The target is an immunoglobulin domain-containing protein from Cyprinidae.

Target sequence: MTKCKCKCKCLLHSLDVETEKKTVSVMKGNSLTLKTGATEIQKDNEVLWTFGPQDIVIAQIHKQAGNSSYADDERFRDKLQLDHQTGDLTISNIRIAISGDYQMKITGSRTSKLKRFKVIVREDTQKITEGEPVHLQTGLTELQEDDQILWTFEDALIAKLNRESSENSVYNVNDERFRGRLGLDEQTGDLTITNTKSTDSGVYELQIKSSDEVSYKKFNVLVCFE

Starting minibinder, the first template: SSEKEREMQELMEDFEKRERRMVRTMTQLRAMLAALQAQQAQGGGGSAEDRAKNEAKMREIRDMMETYEELFESLTVNYVKQMAEIAAQ

Predicted starting complex, target first:
Amino acid sequence: MTKCKCKCKCLLHSLDVETEKKTVSVMKGNSLTLKTGATEIQKDNEVLWTFGPQDIVIAQIHKQAGNSSYADDERFRDKLQLDHQTGDLTISNIRIAISGDYQMKITGSRTSKLKRFKVIVREDTQKITEGEPVHLQTGLTELQEDDQILWTFEDALIAKLNRESSENSVYNVNDERFRGRLGLDEQTGDLTITNTKSTDSGVYELQIKSSDEVSYKKFNVLVCFE
Amino acid sequence: SSEKEREMQELMEDFEKRERRMVRTMTQLRAMLAALQAQQAQGGGGSAEDRAKNEAKMREIRDMMETYEELFESLTVNYVKQMAEIAAQ
Repeated sequence: MTKCKCKCKCLLHSLDVETEKKTVSVMKGNSLTLKTGATEIQKDNEVLWTFGPQDIVIAQIHKQAGNSSYADDERFRDKLQLDHQTGDLTISNIRIAISGDYQMKITGSRTSKLKRFKVIVREDTQKITEGEPVHLQTGLTELQEDDQILWTFEDALIAKLNRESSENSVYNVNDERFRGRLGLDEQTGDLTITNTKSTDSGVYELQIKSSDEVSYKKFNVLVCFE
Repeated sequence: SSEKEREMQELMEDFEKRERRMVRTMTQLRAMLAALQAQQAQGGGGSAEDRAKNEAKMREIRDMMETYEELFESLTVNYVKQMAEIAAQ
């Protein structure tokens, strides 16, 4: 390994990157898609997904036959979905039990591809130093016309965003608690709490309502002294 | 199984705790609205600025109450779905 200031930094970053193994962090209850990196798998390809140190097969595609299969494992039952075009694996409603090592293998007459993933399932508590802002993200890039966003803190309404009306509300009835420190992003529905205080600690919940679908996301916030 | 039973109990306890919080908040909002309505009926002689402030606050409280009712209905449906999913395991 050659040493020079700029080249050494680039080489060290390259050497520190494990190209075969990707660490992915996901919050409990969310969905995760592990990507094969393929745009379209070929007809003679087979895709194999395994989990754990024993390489237990959890999902498989036989492209030629147009078949896919999923292991009957209670950790993964009814949670796995394969994309038949890419071989990507989606795991829904993530639990701690699925933390661990995943391996994907695509094989065919002219294809041999292997990817490894380390999945870390987190219980999401955001720790914030008092005085610093906290940003609670919806995960949306842009709200649709019929979307509605509700934010609650400890089951108290603090903000509402409705794209069908021109009214966007940060509720002032709780003035003493937040005192104008709430910001609502009208494009994404993200919530920001500025100049945080220890009394801002608690459970924030997001409700996203789209057409006839309603989803919920919880954020545990802990505001600490330095 | 005992695992299903524990999950159902935890889910029910969580729902009941949240329900109590929402009922408490709703009761407070109703009381605030009633007080402002009484002021409006008595204080027809107040300043235009004071009446406008009261009217704006009443509109906010009514919107919050309506939104709370919708949220609680949605949450109830969601907890029923979760209980059904546990039972079907």

Nothing here is measured: every structure and every effect is a computational prediction.

Glu60Lys + Leu75Met, both in the binder's second helix, is expected to be a much weaker binder than the template. Glu60 lies against target Tyr171 and Val173 and hydrogen-bonds to the backbone of Asn172 and Val173, whereas Lys60 only grazes target Val170. Met75 keeps the leucine's contacts with target Tyr216, so the likelier cause is the lysine, which cannot accept hydrogen bonds as a carboxylate does.

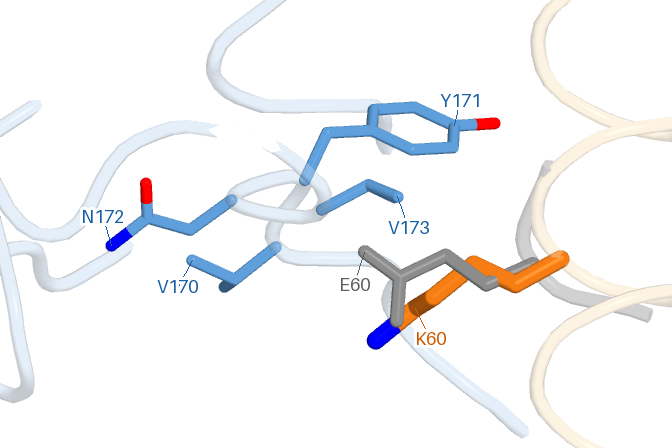
Glu60Lys, with the old side chain in gray, the new one in orange, and target Val170, Tyr171, Asn172 and Val173 in blue. Each close-up shows one of several predicted models, with close polar atoms joined by dashes; the description keeps to bonds found in a majority of the models.

Arg20Ser + Met65Leu + Thr67Phe scores far below the template, and the mutant cannot be placed reliably on the target. Of the original residues, only Thr67 in the second helix makes steady contact, resting on target Leu150 and Leu157 and hydrogen-bonding to Lys160. A phenyl ring cannot make that bond and may be too bulky here.

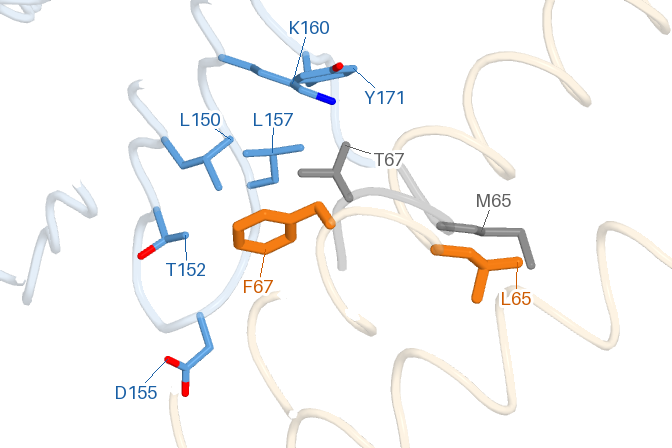
Thr67Phe and Met65Leu, shown with target Leu150, Leu157, Lys160 and Tyr171.

With Asp63Glu + Ser74Val + Leu75Met, all in the second helix, the modelled interface deteriorates sharply, leaving no dependable binding geometry. In the template, Asp63 forms a salt bridge with target Lys160 and a hydrogen bond with Tyr171, while the backbones of binder Ser74 and Leu75 bond to target Tyr216. Glutamate's extra length could misplace the charge, and valine is a poor helix former, but these effects cannot be separated.

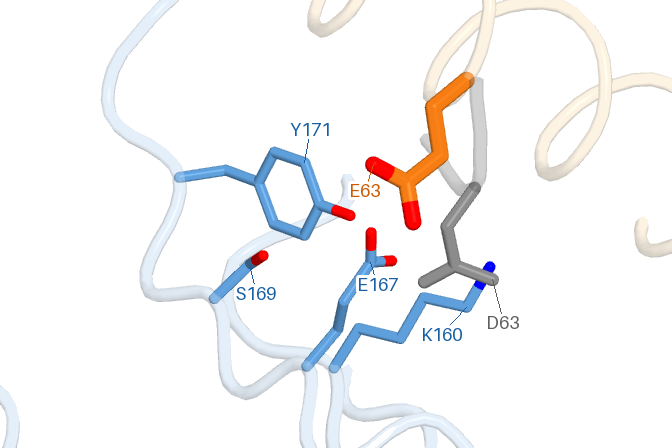
Asp63Glu beside target Lys160, Glu167, Ser169 and Tyr171.

Glu55Ala + Arg59Ala + Phe72Leu is a better predicted binder and becomes the template. None of these second-helix positions touches the target steadily, before or after, and binder Tyr68 even loses its hydrogen bond to the backbone of target Asp155. The contacts do not explain the gain, though alanine's preference for helices may contribute.

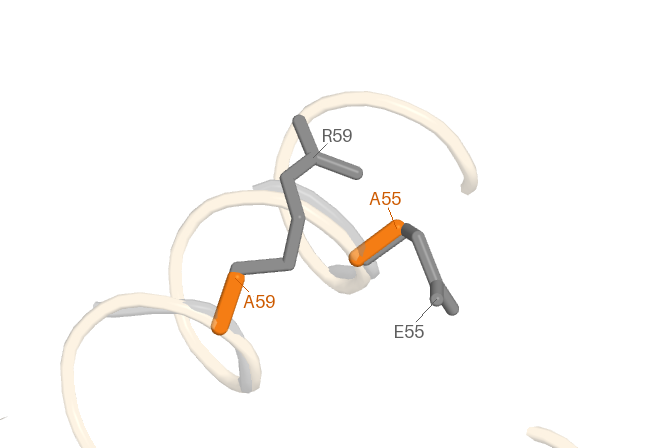
Glu55Ala and Arg59Ala, with no target residue close enough to draw.

Asp63Ser + Ser74Asn scores far below the new template. Ser63 only brushes target Glu167 and Tyr171, giving up the aspartate's salt bridge to Lys160 and hydrogen bond to Tyr171. Binder Asn74 gains hydrogen bonds to target Gln207 and Tyr216, although binder Leu75 stops packing against that tyrosine. The new bonds apparently cannot make up for the losses.

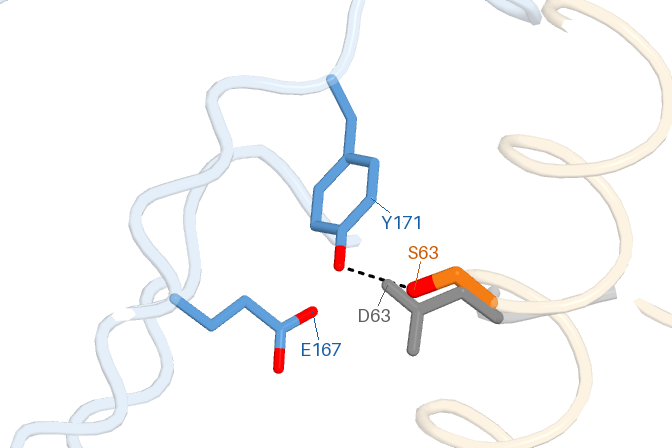
Asp63Ser with target Glu167 and Tyr171.

Arg18Asn + Lys57Ile is a much poorer predicted binder, with no trustworthy placement on the target. From the first helix, Arg18 forms salt bridges with target Asp155 and Glu205; from the second, Lys57 leans on target Val173. A short, neutral asparagine cannot replace those salt bridges, which plausibly accounts for much of the drop.

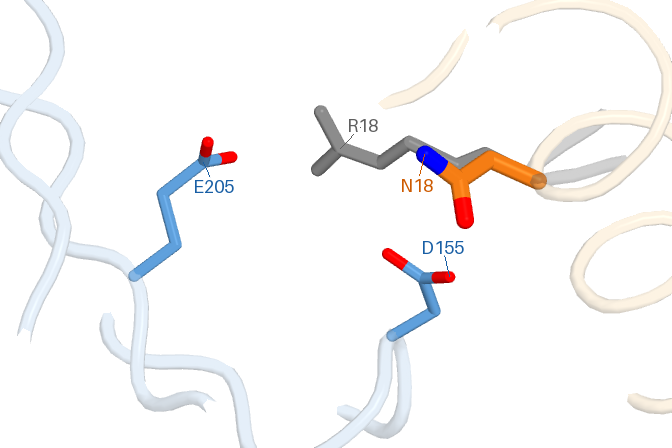
Arg18Asn with target Asp155 and Glu205.

For Arg21His + Tyr68Val, the modelled interface deteriorates severely and the binder's position becomes uncertain. First-helix Arg21 pairs with target Asp155 in the template, and second-helix Tyr68 rests on target Leu157 and hydrogen-bonds to its backbone. Histidine is mostly uncharged, and valine lacks both the reach and the hydroxyl of tyrosine, so either mutation could be responsible.

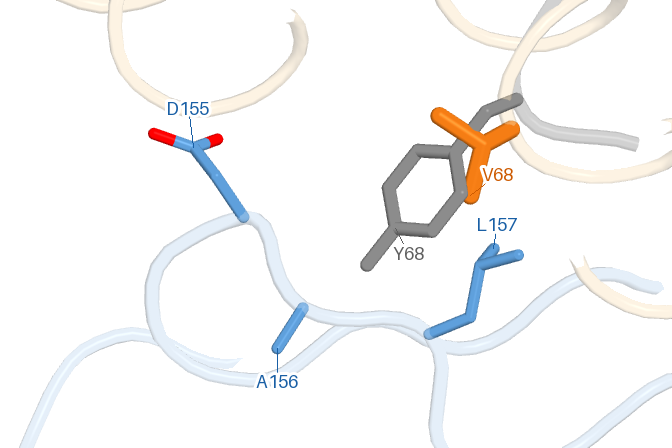
Tyr68Val near target Asp155, Ala156 and Leu157.

Arg6Lys + Arg21Asp + Glu60Lys is expected to be a far weaker binder and yields no convincing complex. Arg6 has no steady target contact to lose. Asp21, however, would bring a negative charge toward target Asp155, probably turning attraction into repulsion, and Lys60 again removes the carboxylate that bonds to the target backbone.

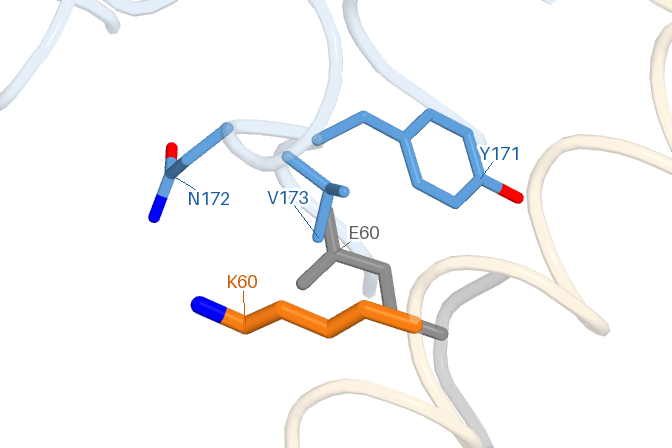
Glu60Lys with target Tyr171, Asn172 and Val173.

Leu71Ile + Leu75Gly, late in the second helix, scores below the template. Ile71 still sits against target Leu150, but Gly75 hardly reaches target Tyr216, where the leucine packs. Lost packing and glycine's tendency to loosen helices may outweigh the hydrogen bonds that binder Ser74 gains to target Gln207 and Tyr216.

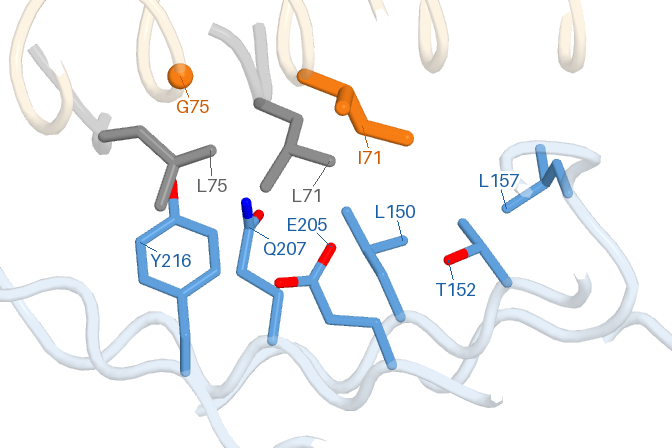
Leu71Ile and Leu75Gly, shown with target Leu150, Thr152, Gln207 and Tyr216.

Arg21Gln + Glu60Tyr + Thr67Asn gives a much poorer predicted binder that finds no reliable docking position. Glutamine cannot keep Arg21's salt bridge to target Asp155, and tyrosine puts a large ring where Glu60 meets the target backbone. Asparagine is also more polar than threonine, probably a poor match for target Leu150 and Leu157. Each mutation's share is unknown.

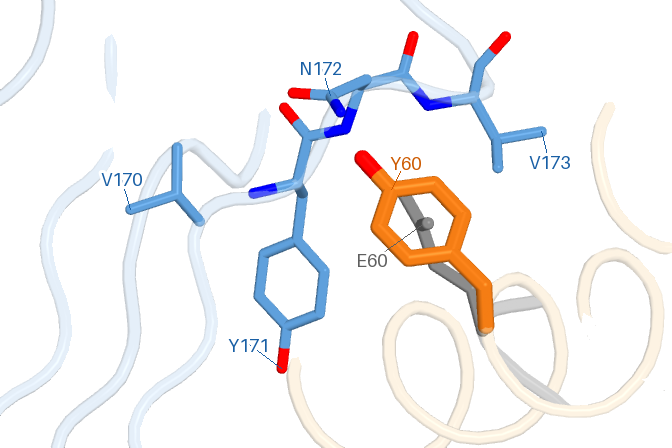
Glu60Tyr beside target Val170, Tyr171, Asn172 and Val173.

With Met64Ala + Asn78Gln, both in the second helix, the modelled interface improves, and this mutant becomes the template. Met64 touches target Leu157 and Tyr171, while Ala64 keeps only the tyrosine contact. Gln78 lies against target Tyr216 just as the asparagine does. No added contact explains the result; the smaller alanine may ease the fit, or glutamine may suit the helix better.

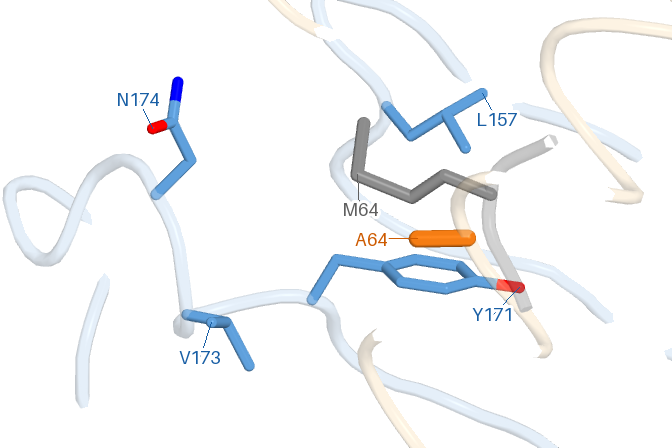
Met64Ala with target Leu157, Tyr171, Val173 and Asn174.

Met32Ile + Glu60Trp + Thr67Asn scores far below this template, and its arrangement on the target is unresolved. First-helix Met32 and second-helix Glu60 both contact target Val173 in the template, so two partners of that loop change at once. As with lysine and tyrosine at position 60, the missing carboxylate is a likely factor, though Asn67 may also cost packing.

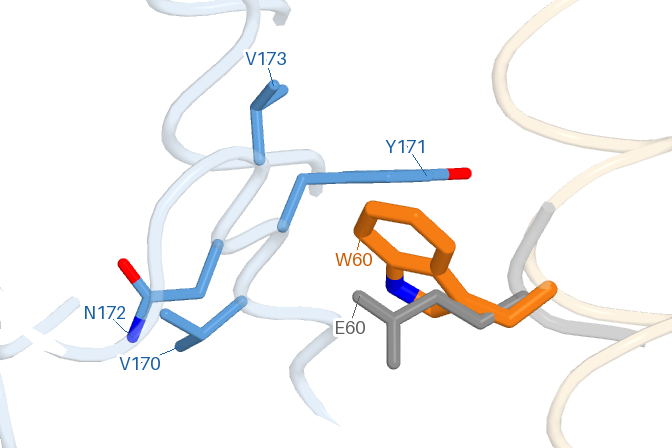
Glu60Trp near target Val170, Tyr171, Asn172 and Val173.

Lys53Glu + Thr67Val is expected to be a weaker binder. Position 53, in the second helix, makes no lasting target contact with either side chain. Valine matches threonine's shape and keeps the packing against target Leu150 and Leu157, but has no hydroxyl to bond with Lys160. This suggests that the bond matters, although the charge reversal at 53 could also contribute.

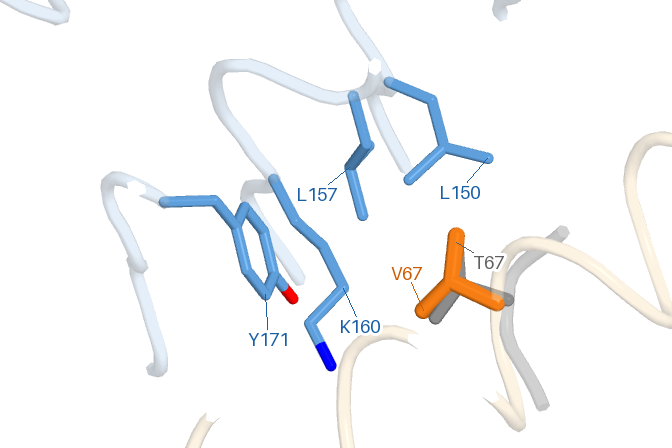
Thr67Val among target Leu150, Leu157, Lys160 and Tyr171.

Met22Lys + Glu70Ile makes the modelled interface deteriorate greatly. In the first helix, Lys22 swaps methionine's packing against target Asp155 for a salt bridge, while position 70 in the second only skims the target before and after. Elsewhere, binder Glu60 loses its contact with target Tyr171 and its bond to the Asn172 backbone, as binder Leu71 and Ser74 gain contacts. The binder may be shifting at the expense of its grip on that loop.

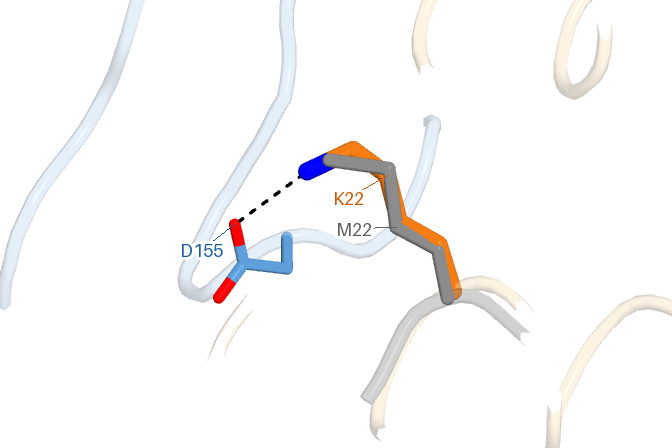
Met22Lys with target Asp155.

Met22Lys + Leu36Ala + Thr67Val is a far poorer predicted binder than the template. Lys22 again pairs with target Asp155, Val67 again lacks the bond to target Lys160, and binder Leu75 loses its packing against target Tyr216. First-helix position 36 has no steady target contact in either form. One possibility is that Lys22 crowds positive charge beside binder Arg18 and Arg21, which already engage the same aspartate.

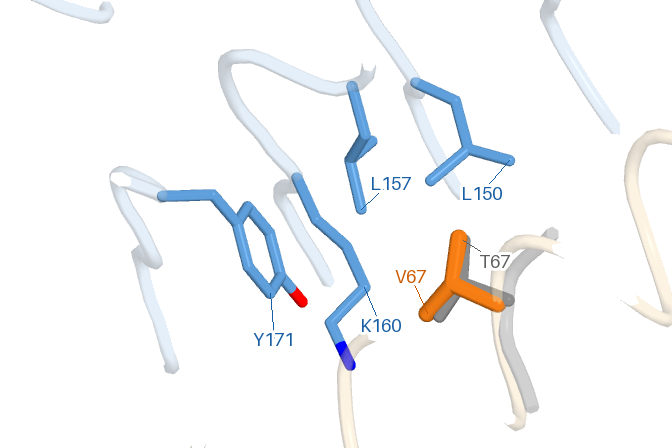
Thr67Val with target Leu150, Leu157, Lys160 and Tyr171.

Glu3Tyr + Glu7Met + Lys57Arg scores below the template. At the start of the first helix, Tyr3 loses a glancing contact with target Glu74, and Met7 gives up a salt bridge to target Arg95. Arg57, like the lysine, only grazes target Val173, while binder Glu60 and Asp63 stop packing against target Tyr171. The lost salt bridge and packing are both plausible causes.

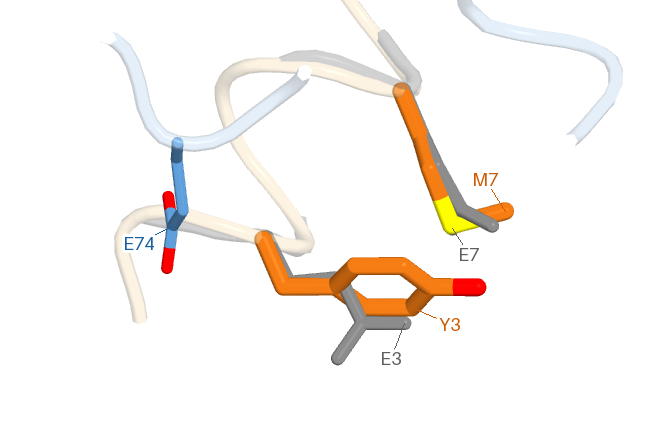
Glu3Tyr and Glu7Met, shown with target Glu74.

The best design carries Glu55Ala + Arg59Ala + Met64Ala + Phe72Leu + Asn78Gln and is expected to be a much stronger binder than the starting one.

Final sequence: SSEKEREMQELMEDFEKRERRMVRTMTQLRAMLAALQAQQAQGGGGSAEDRAKNAAKMAEIRDAMETYEELLESLTVQYVKQMAEIAAQ

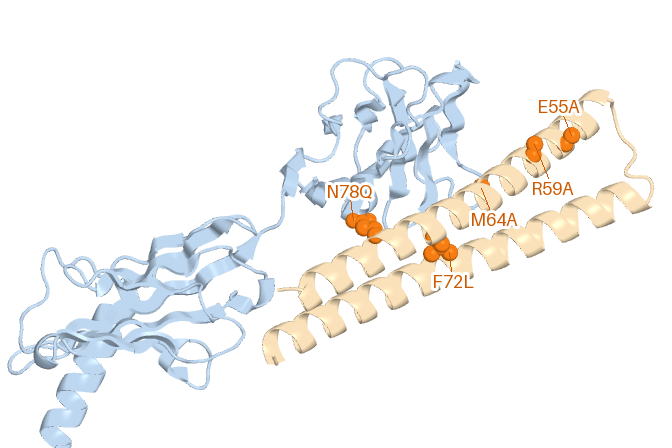
The final complex, with the target in pale blue, the binder in pale orange, and side chains that differ from the start as orange spheres.

The predictions favor a binder whose first helix complements the target's charges: Arg18 and Arg21 face the acidic patch of target Glu154, Asp155 and Glu205, and binder Glu7 pairs with target Arg95. On the second helix, they favor glutamate at 60 for the backbone of target Asn172 and Val173, aspartate at 63 for target Lys160 and Tyr171, and threonine at 67, which offers both packing against target Leu150 and Leu157 and a hydroxyl for Lys160. Nonpolar contact completes the interface, with binder Met32 and Ile61 on target Val173, Tyr68 on target Leu157, Leu71 on target Leu150, and Leu75 on target Tyr216.

Both predicted gains leave these residues in place and bring in helix-friendly ones: alanine at 55, 59 and 64, leucine at 72 and glutamine at 78. The predictions disfavor mutants that remove the interface arginines or acids, lengthen Asp63, replace Thr67, shrink Tyr68 or Leu75, or put lysine at 22, even when a new salt bridge or hydrogen bond appears. Because every mutant combines several mutations, these preferences for single positions remain inferences.